# Shaping a minibinder against the pyocin large subunit

How can a small protein cover greasy side chains while satisfying the charges and backbone groups between them? This site on the pyocin large subunit from Gammaproteobacteria mixes all three across its strands and loops. The binder has 77 residues, with a long N-terminal loop and two helices.

Target sequence: MGTGYFLVRGDKTTCGGKIIGGADDHTIMGIPQARDMDRVTCGRYPGMFIIVGGVPETDIHGRLMAGTLDSQSSCPCKARFIASMMDDTYETDDGGSEAEQHAQSAKRI

Starting binder: GPAFKFRPPSPEPYDGDEEELIEDLKEIYELYLEQIENYRKVGAPEEDAREITRYFAMMFDLHYTRLLLVIEREKNQ

Predicted complex (target, then binder):
């Protein structure tokens, strides 16, 4: 049903912030991939916030990959993320059926 | 605000050691305090603090469980 995009360092938020953190050993097109708990700025409020939530079953070194459908900034704007990498996608719905967990769509890592 | 559905990863054997997991727990705690302070500074609604507290509680529990599993693994070594 929905197509999500994985996120990288530098991707923007809907409130004018951007992702600062990232996993240097896990890149997309040479740019560190963002995971839950990575740091993010806010376009309206000072301070350093974090990415809350990640794509299920993508655990890498104890954190989940951040994704546009699964992640939100902790800032008071509750901003979403705007992906810059359009070719690295994931699906939240297995062909529109039900949530059968034997799909191997997230076997990267 | 939107109810964010977070499902923590499995606590299965983590590839780090005891010292790394202790440091992770310390970092998680410091990140939490930073978020609470950010909310205090801007007068965020209590619901924001409650939501972030629940998220961090789950993350702390996950890493603490991993620490216990690593300690047990090392004792059976």
């Amino acid at each position: 049903m929905g197509t999500g995009y994985f996120l990288v360092r530098g991707d923007k938020t809907t409130c004018g912030g951007k992702i600062i953190g990232g996993a240097d050993d896990h890149t997309i097109m040479g740019i560190p991939q963002a995971r839950d708990m990575d740091r993010v700025t806010c376009g309206r409020y000072p301070g350093m916030f974090i990415i809350v939530g990640g794509v299920p079953e993508t655990d890498i070194h104890g954190r989940l990959m951040a994704g546009t459908l699964d992640s939100q900034s902790s800032c008071p704007c509750k901003a979403r993320f705007i992906a810059s990498m359009m070719d690295d996608t994931y699906e939240t719905d297995d062909g529109g059926s039900e949530a059968e967990q034997h799909a191997q769509s997230a076997k990267r890592i | 605000g939107p109810a964010f559905k977070f499902r923590p990863p499995s606590p299965e054997p983590y590839d780090g050691d005891e010292e790394e997991l202790i440091e992770d727990l310390k970092e998680i705690y410091e990140l939490y305090l930073e978020q609470i302070e950010n909310y205090r500074k801007v007068g965020a609604p209590e619901e924001d603090a409650r939501e972030i507290t629940r998220y961090f509680a789950m993350m702390f529990d996950l890493h603490y469980t991993r620490l216990l599993l690593v300690i047990e693994r090392e004792k059976n070594q």

All structures and binding outcomes here are computed predictions, not measurements. Each step makes substitutions in the parent, the best binder so far, and is judged against it.

## 1. Glu51Met

Binder Glu51, in helix 2, forms a salt bridge with target Lys78. Methionine leaves predicted binding about the same, and the parent stays. Met51 finds no lasting contact, suggesting that this bridge contributes little.

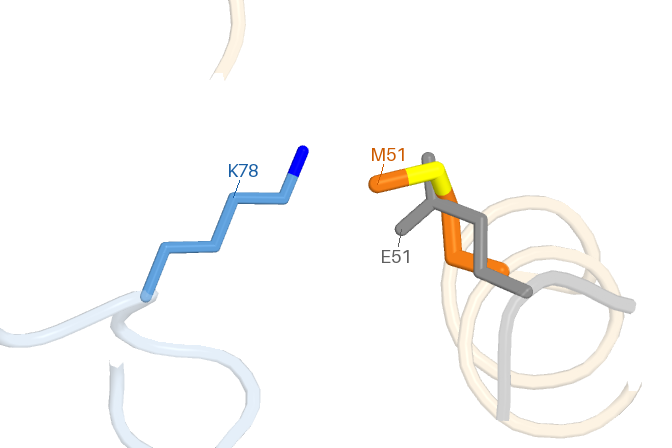
Glu51Met beside target Lys78, with the old side chain gray, the new one orange and the target blue. Only one of the repeated predictions is pictured each time, with dashes for its possible hydrogen bonds; the discussion ignores those that don't recur across predictions.

## 2. Leu31Trp

Binder Leu31, in helix 1, grazes target Met37, Arg39 and Ile50. Tryptophan is predicted to weaken binding and is dropped. It rests against target Met37 and Arg39, but accommodating the ring may cost more than the contact returns.

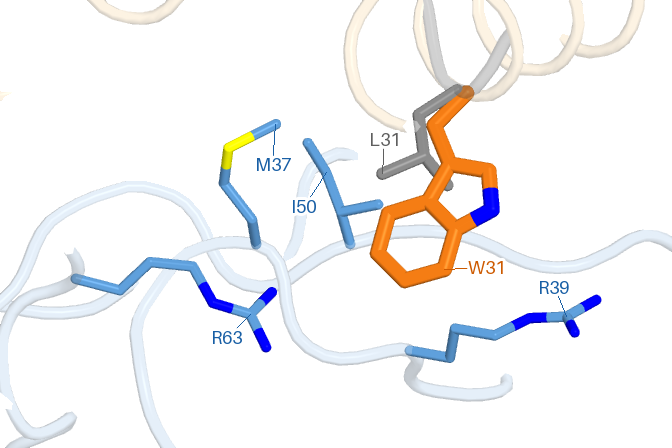
Leu31Trp with target Met37, Arg39 and Ile50.

## 3. Pro2Val and Phe6Gly

In the binder's loop, Pro2 brushes target Gln72 and Lys78, while Phe6 lies against target Gly53 and Leu64. Predicted binding hardly changes, so the parent stays. The pose shifts: Val2 meets target Pro56 and Tyr90, and the loop backbone hydrogen-bonds to target Glu91 and Asp93, perhaps compensating for the missing ring.

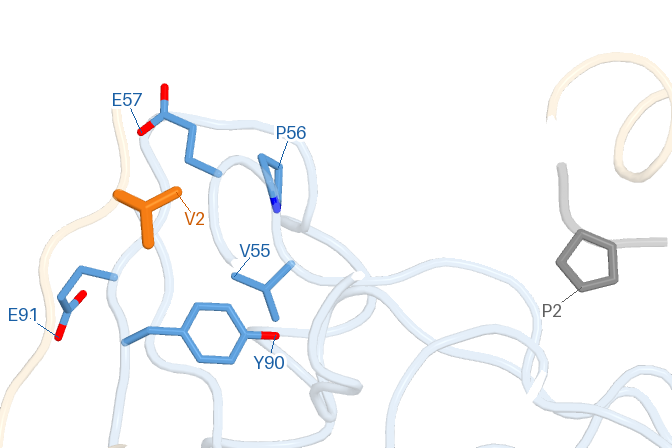
Pro2Val near target Pro56 and Tyr90, with the old binder overlaid on the new pose.

## 4. Pro2Lys, Tyr14Asn and Leu31Phe

Binder Tyr14 rests on target His61, while Pro2 and Leu31 make the light contacts described above. The combination is predicted to weaken binding and is discarded. Lys2 has no steady partner, Asn14 only skims target Gly62, and Phe31 meets target Met37 and Arg39. A ring at position 31 may again be unhelpful, though its effect is not isolated.

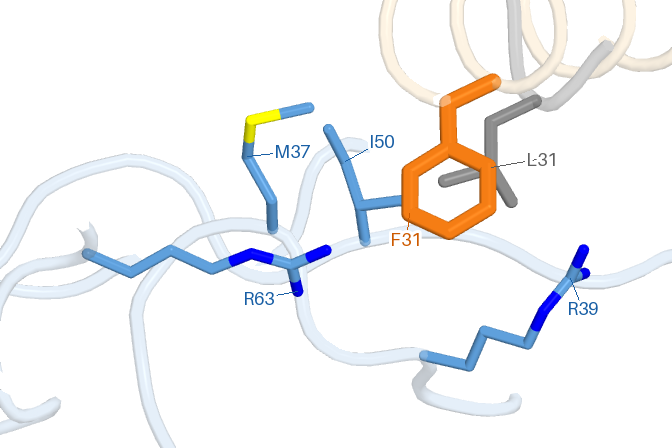
Leu31Phe with target Met37, Arg39 and Ile50.

## 5. Glu34Ser and Tyr39Asp

In helix 1, binder Glu34 pairs with target Arg39, and binder Tyr39 hydrogen-bonds to the backbone of target Ser74. Predicted binding weakens greatly, and the parent stays. Both interactions vanish, and binder Gln35 loses its hold on target Met48 and Ile50. Either substitution could be responsible.

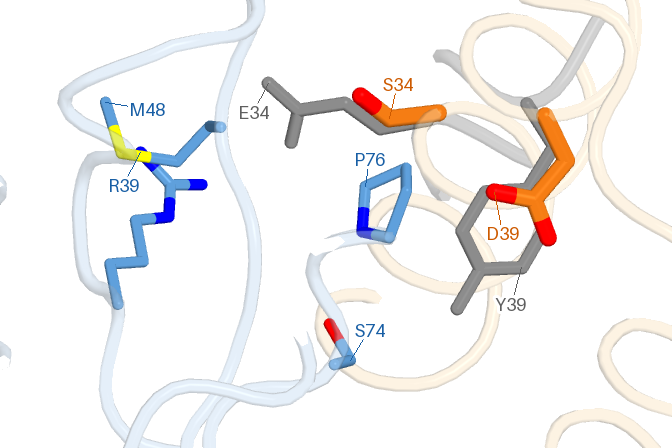
Glu34Ser and Tyr39Asp with target Arg39, Met48, Ser74 and Pro76.

## 6. Glu34Gln

Binder Glu34, the partner of target Arg39, becomes a neutral amide. With predicted binding essentially unchanged, the parent remains. Gln34 makes no persistent contact, so the bridge looks dispensable, which points to Tyr39Asp in step 5.

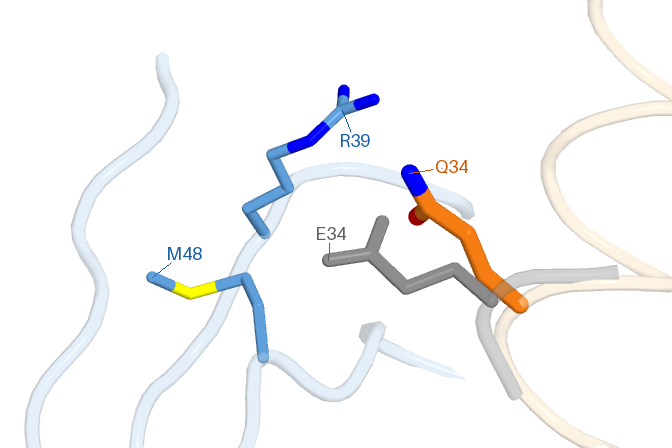
Glu34Gln with target Arg39 and Met48.

## 7. Glu34Val and Phe56Asn

Binder Glu34 pairs with target Arg39, and Phe56, in helix 2, covers target Met37 and Ile50. These substitutions are predicted to weaken binding sharply and are dropped. Val34 grazes target Met48, and Asn56 scarcely reaches the ring's former partners. A small polar amide is probably a poor cover for that hydrophobic patch.

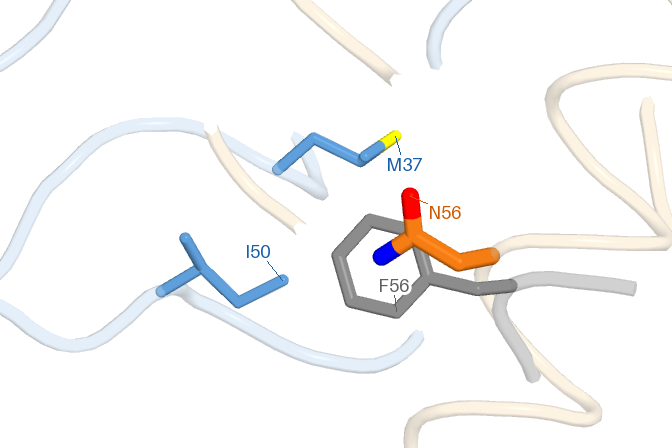
Phe56Asn with target Met37 and Ile50.

## 8. Ile52Trp

Binder Ile52, in helix 2, lightly contacts target Val52 and Ser74. Predicted binding weakens with tryptophan, so isoleucine stays. The ring presses on both residues, but binder Tyr55 loses target Met37 and Ile50, and binder Gln35 also loses Ile50. The added bulk seems to displace its neighbors.

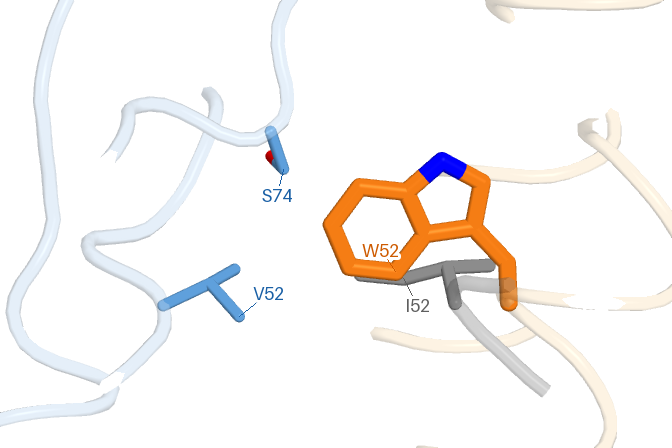
Ile52Trp with target Val52 and Ser74.

## 9. Ile28Met, Leu31Glu and Gln35Tyr

Along helix 1, binder Ile28 rests on target Met37, which Leu31 brushes. Binder Gln35 hydrogen-bonds to target Ser74 and the Met48 backbone while lying against Phe49 and Ile50. Predicted binding becomes far weaker, and the set is discarded. No reliable pose emerges, so contacts cannot explain the loss.

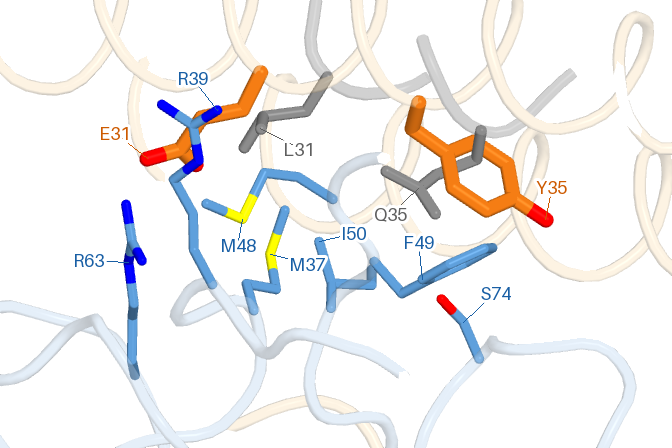
Gln35Tyr and Leu31Glu with target Met37, Met48, Phe49, Ile50 and Ser74.

## 10. Glu34Val

Valine alone replaces binder Glu34, opposite target Arg39. Binding is predicted to hold level, and the parent stays. Val34 merely skims target Met48. This tolerance implicates Phe56Asn in step 7.

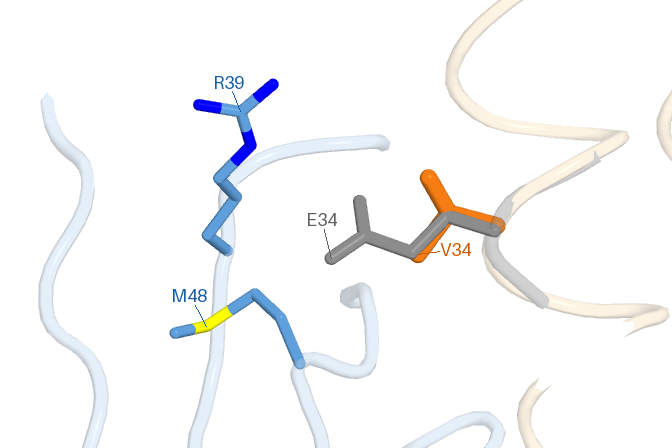
Glu34Val with target Arg39 and Met48.

## 11. Gly1Leu and Asp48Gly

Binder Gly1 has no steady partner, while Asp48, in helix 2, forms a salt bridge with target Lys78. The pair is predicted to weaken binding and is dropped. Neither new residue engages the target, although binder Tyr39 gains target Cys75 and Pro76. Glycine may loosen the helix, but Leu1 cannot be excluded.

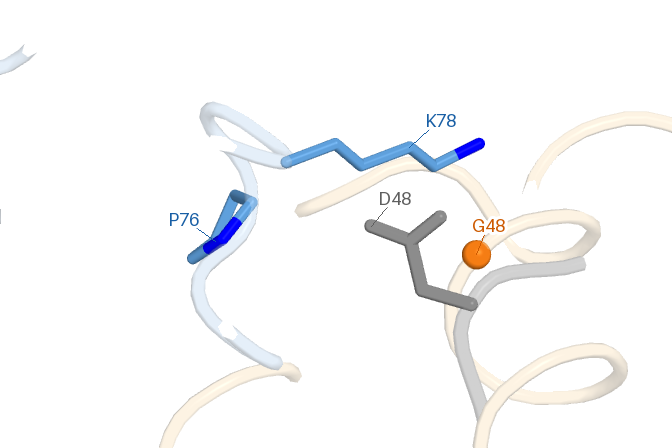
Asp48Gly with target Pro76 and Lys78.

## 12. Gly1Ala, Phe4Tyr and Gln35Arg

Binder Gly1 is free, and Phe4 nestles among target Val52, Asp70, Ser71, Gln72 and Arg80. Binder Gln35 links target Met48 and Ser74. Predicted binding falls steeply, and the parent stays. The pose is too uncertain to read. As in step 9, Gln35 is replaced, suggesting that its fit matters without proving it.

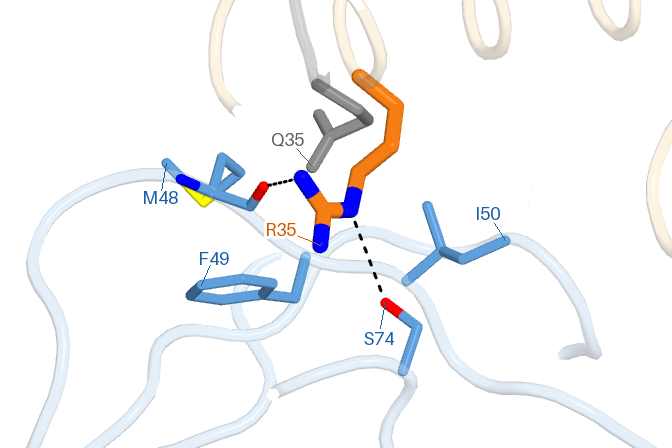
Gln35Arg with target Met48, Phe49, Ile50 and Ser74.

## 13. Tyr39Glu

Binder Tyr39 hydrogen-bonds to the backbone of target Ser74. Glutamate is predicted to weaken binding greatly and is rejected. It only brushes target Phe49, Ser74 and Pro76. Like aspartate, it lacks tyrosine's ring and donor hydroxyl, and its charge is probably costly to bury.

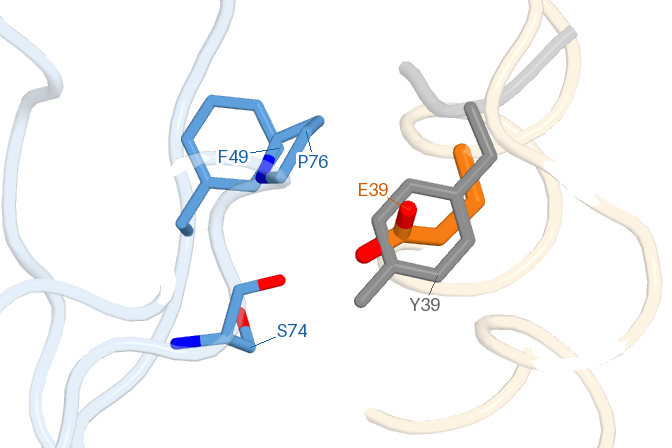
Tyr39Glu with target Phe49, Ser74 and Pro76.

## 14. Asp48Glu and Tyr55Ile

In helix 2, binder Asp48 pairs with target Lys78, and Tyr55 covers target Met37, Ile50 and Val52. Little changes in predicted binding, so the parent remains. Glu48 keeps the bridge, while Ile55 retains only target Val52. Gains elsewhere, including binder Tyr39 against target Pro76, may offset the lost packing.

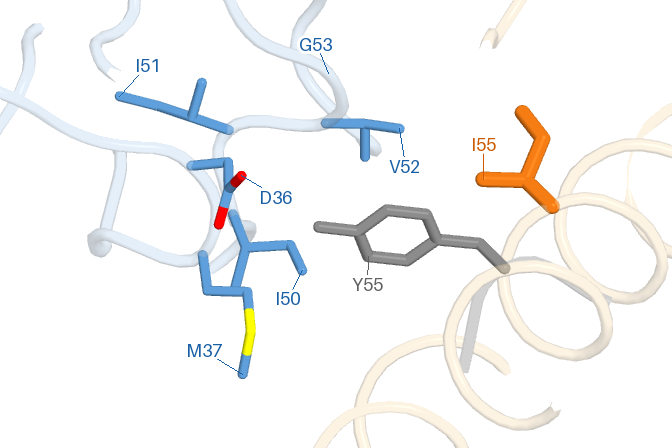
Tyr55Ile with target Met37, Ile50 and Val52.

## 15. Glu34Lys and Asn38Asp

Binder Glu34 pairs with target Arg39, and a turn further along, Asn38 contacts target Phe49 and hydrogen-bonds to the Met48 backbone. Predicted binding is comparable, and neither substitution is kept. Lys34 has no steady partner, while Asp38 preserves the backbone bond. Even charge reversal at position 34 appears tolerable in this pairing.

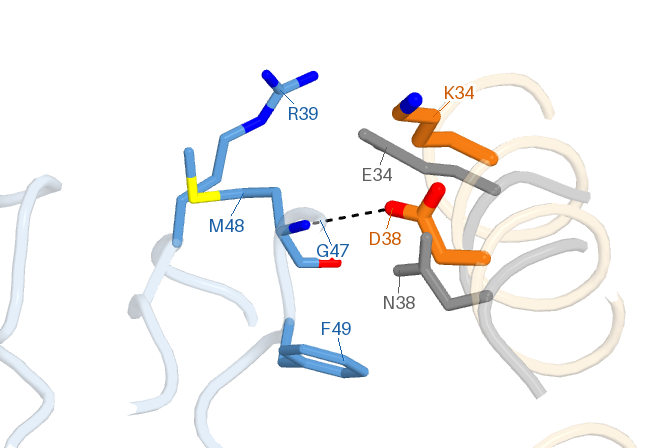
Asn38Asp and Glu34Lys with target Arg39, Met48 and Phe49.

## 16. Asp48Asn

Binder Asp48, paired with target Lys78, becomes an amide of similar size. This is predicted to strengthen binding, and the variant becomes the parent. Asn48 trades the bridge for light contact with target Ser74, Cys75, Pro76 and Lys78. Binder Tyr39 and Ala44 settle onto target Pro76, and binder Val42 onto target Pro46. A neutral amide may sit more comfortably against the target's loop than either acid, without glycine's flexibility.

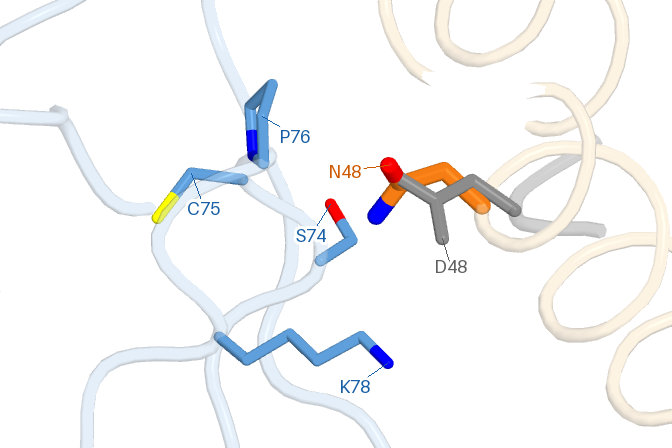
Asp48Asn with target Ser74, Cys75, Pro76 and Lys78.

## 17. Arg7Ser, Pro8Leu and Leu21Gln

In the binder's loop, Arg7 rests on target Pro56 and Pro8 grazes target Leu64. Binder Leu21, in helix 1, has no lasting contact. Predicted binding strengthens, and all three carry forward. Their own contacts change little, but binder Pro2 and Phe4 gain target Lys78, binder Pro9 gains target Gly62, and binder Phe6 leaves target Gly53. The loop may seat better, though no single substitution can take the credit.

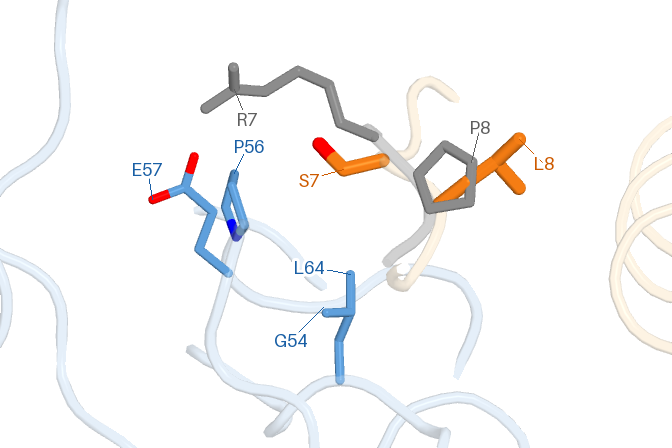
Arg7Ser and Pro8Leu with target Pro56 and Leu64.

## 18. Glu30Arg

Binder Glu30, in helix 1, makes no steady target contact. Reversing its charge has little predicted effect on binding, and the parent stays. Arg30 is equally unengaged, probably facing solvent.

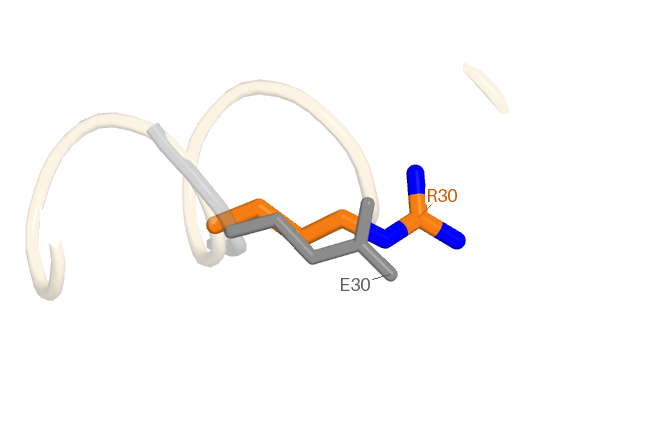
Glu30Arg, with no target residue near enough to draw.

## 19. Glu51Asp and Met58Ala

In helix 2, binder Glu51 pairs with target Lys78, while Met58 has no steady partner. Together the substitutions are predicted to strengthen binding, and both are kept. Asp51 retains the bridge and also lies against the lysine, while Ala58 stays unengaged. The shorter acid may fit more snugly, although alanine could help indirectly.

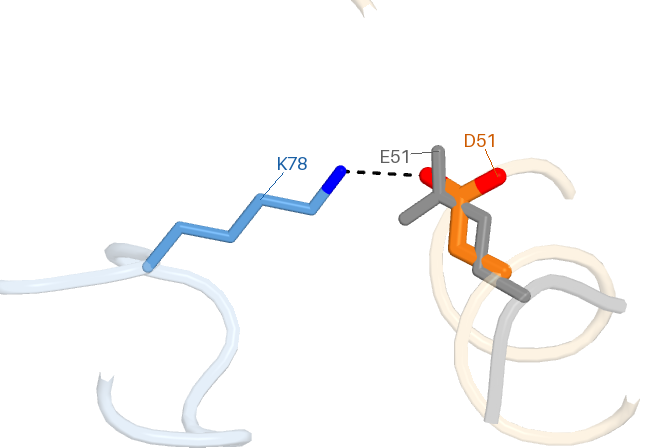
Glu51Asp with target Lys78.

## What this target wants from a binder

The best design carries Arg7Ser, Pro8Leu, Leu21Gln, Asp48Asn, Glu51Asp and Met58Ala. It is predicted to bind far more strongly than the start, with a confidently modelled interface.

Final binder: GPAFKFSLPSPEPYDGDEEEQIEDLKEIYELYLEQIENYRKVGAPEENARDITRYFAAMFDLHYTRLLLVIEREKNQ

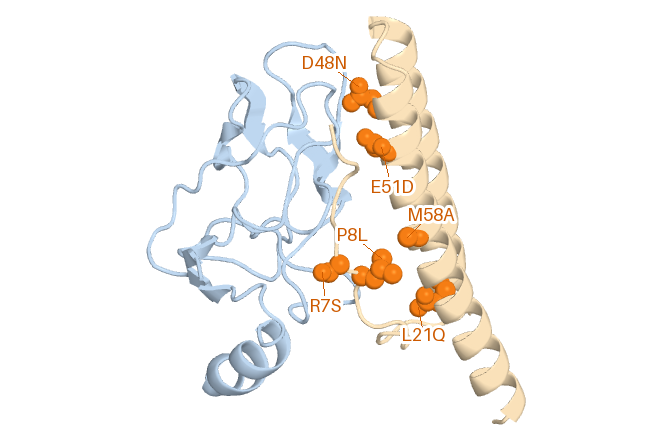
The final complex, with the target pale blue, the binder pale orange and substituted side chains as orange spheres.

The predictions favor hydrophobic cover over target Met37 and Ile50, especially from binder Phe56, alongside side chains that hydrogen-bond to the target's backbone. Binder Tyr39 supplies a ring and hydroxyl at target Ser74 and Pro76. Binder Gln35 also looks worth preserving, though that evidence comes from combined substitutions.

Near target Lys78, the predictions favor neutral asparagine at binder position 48 and, less certainly, aspartate at 51, with the N-terminal loop lying alongside. The salt bridge from binder position 34 appears optional. The predictions disfavor acids at binder position 39, a small polar residue at 56, bulky rings at 31 or 52, and possibly glycine at 48.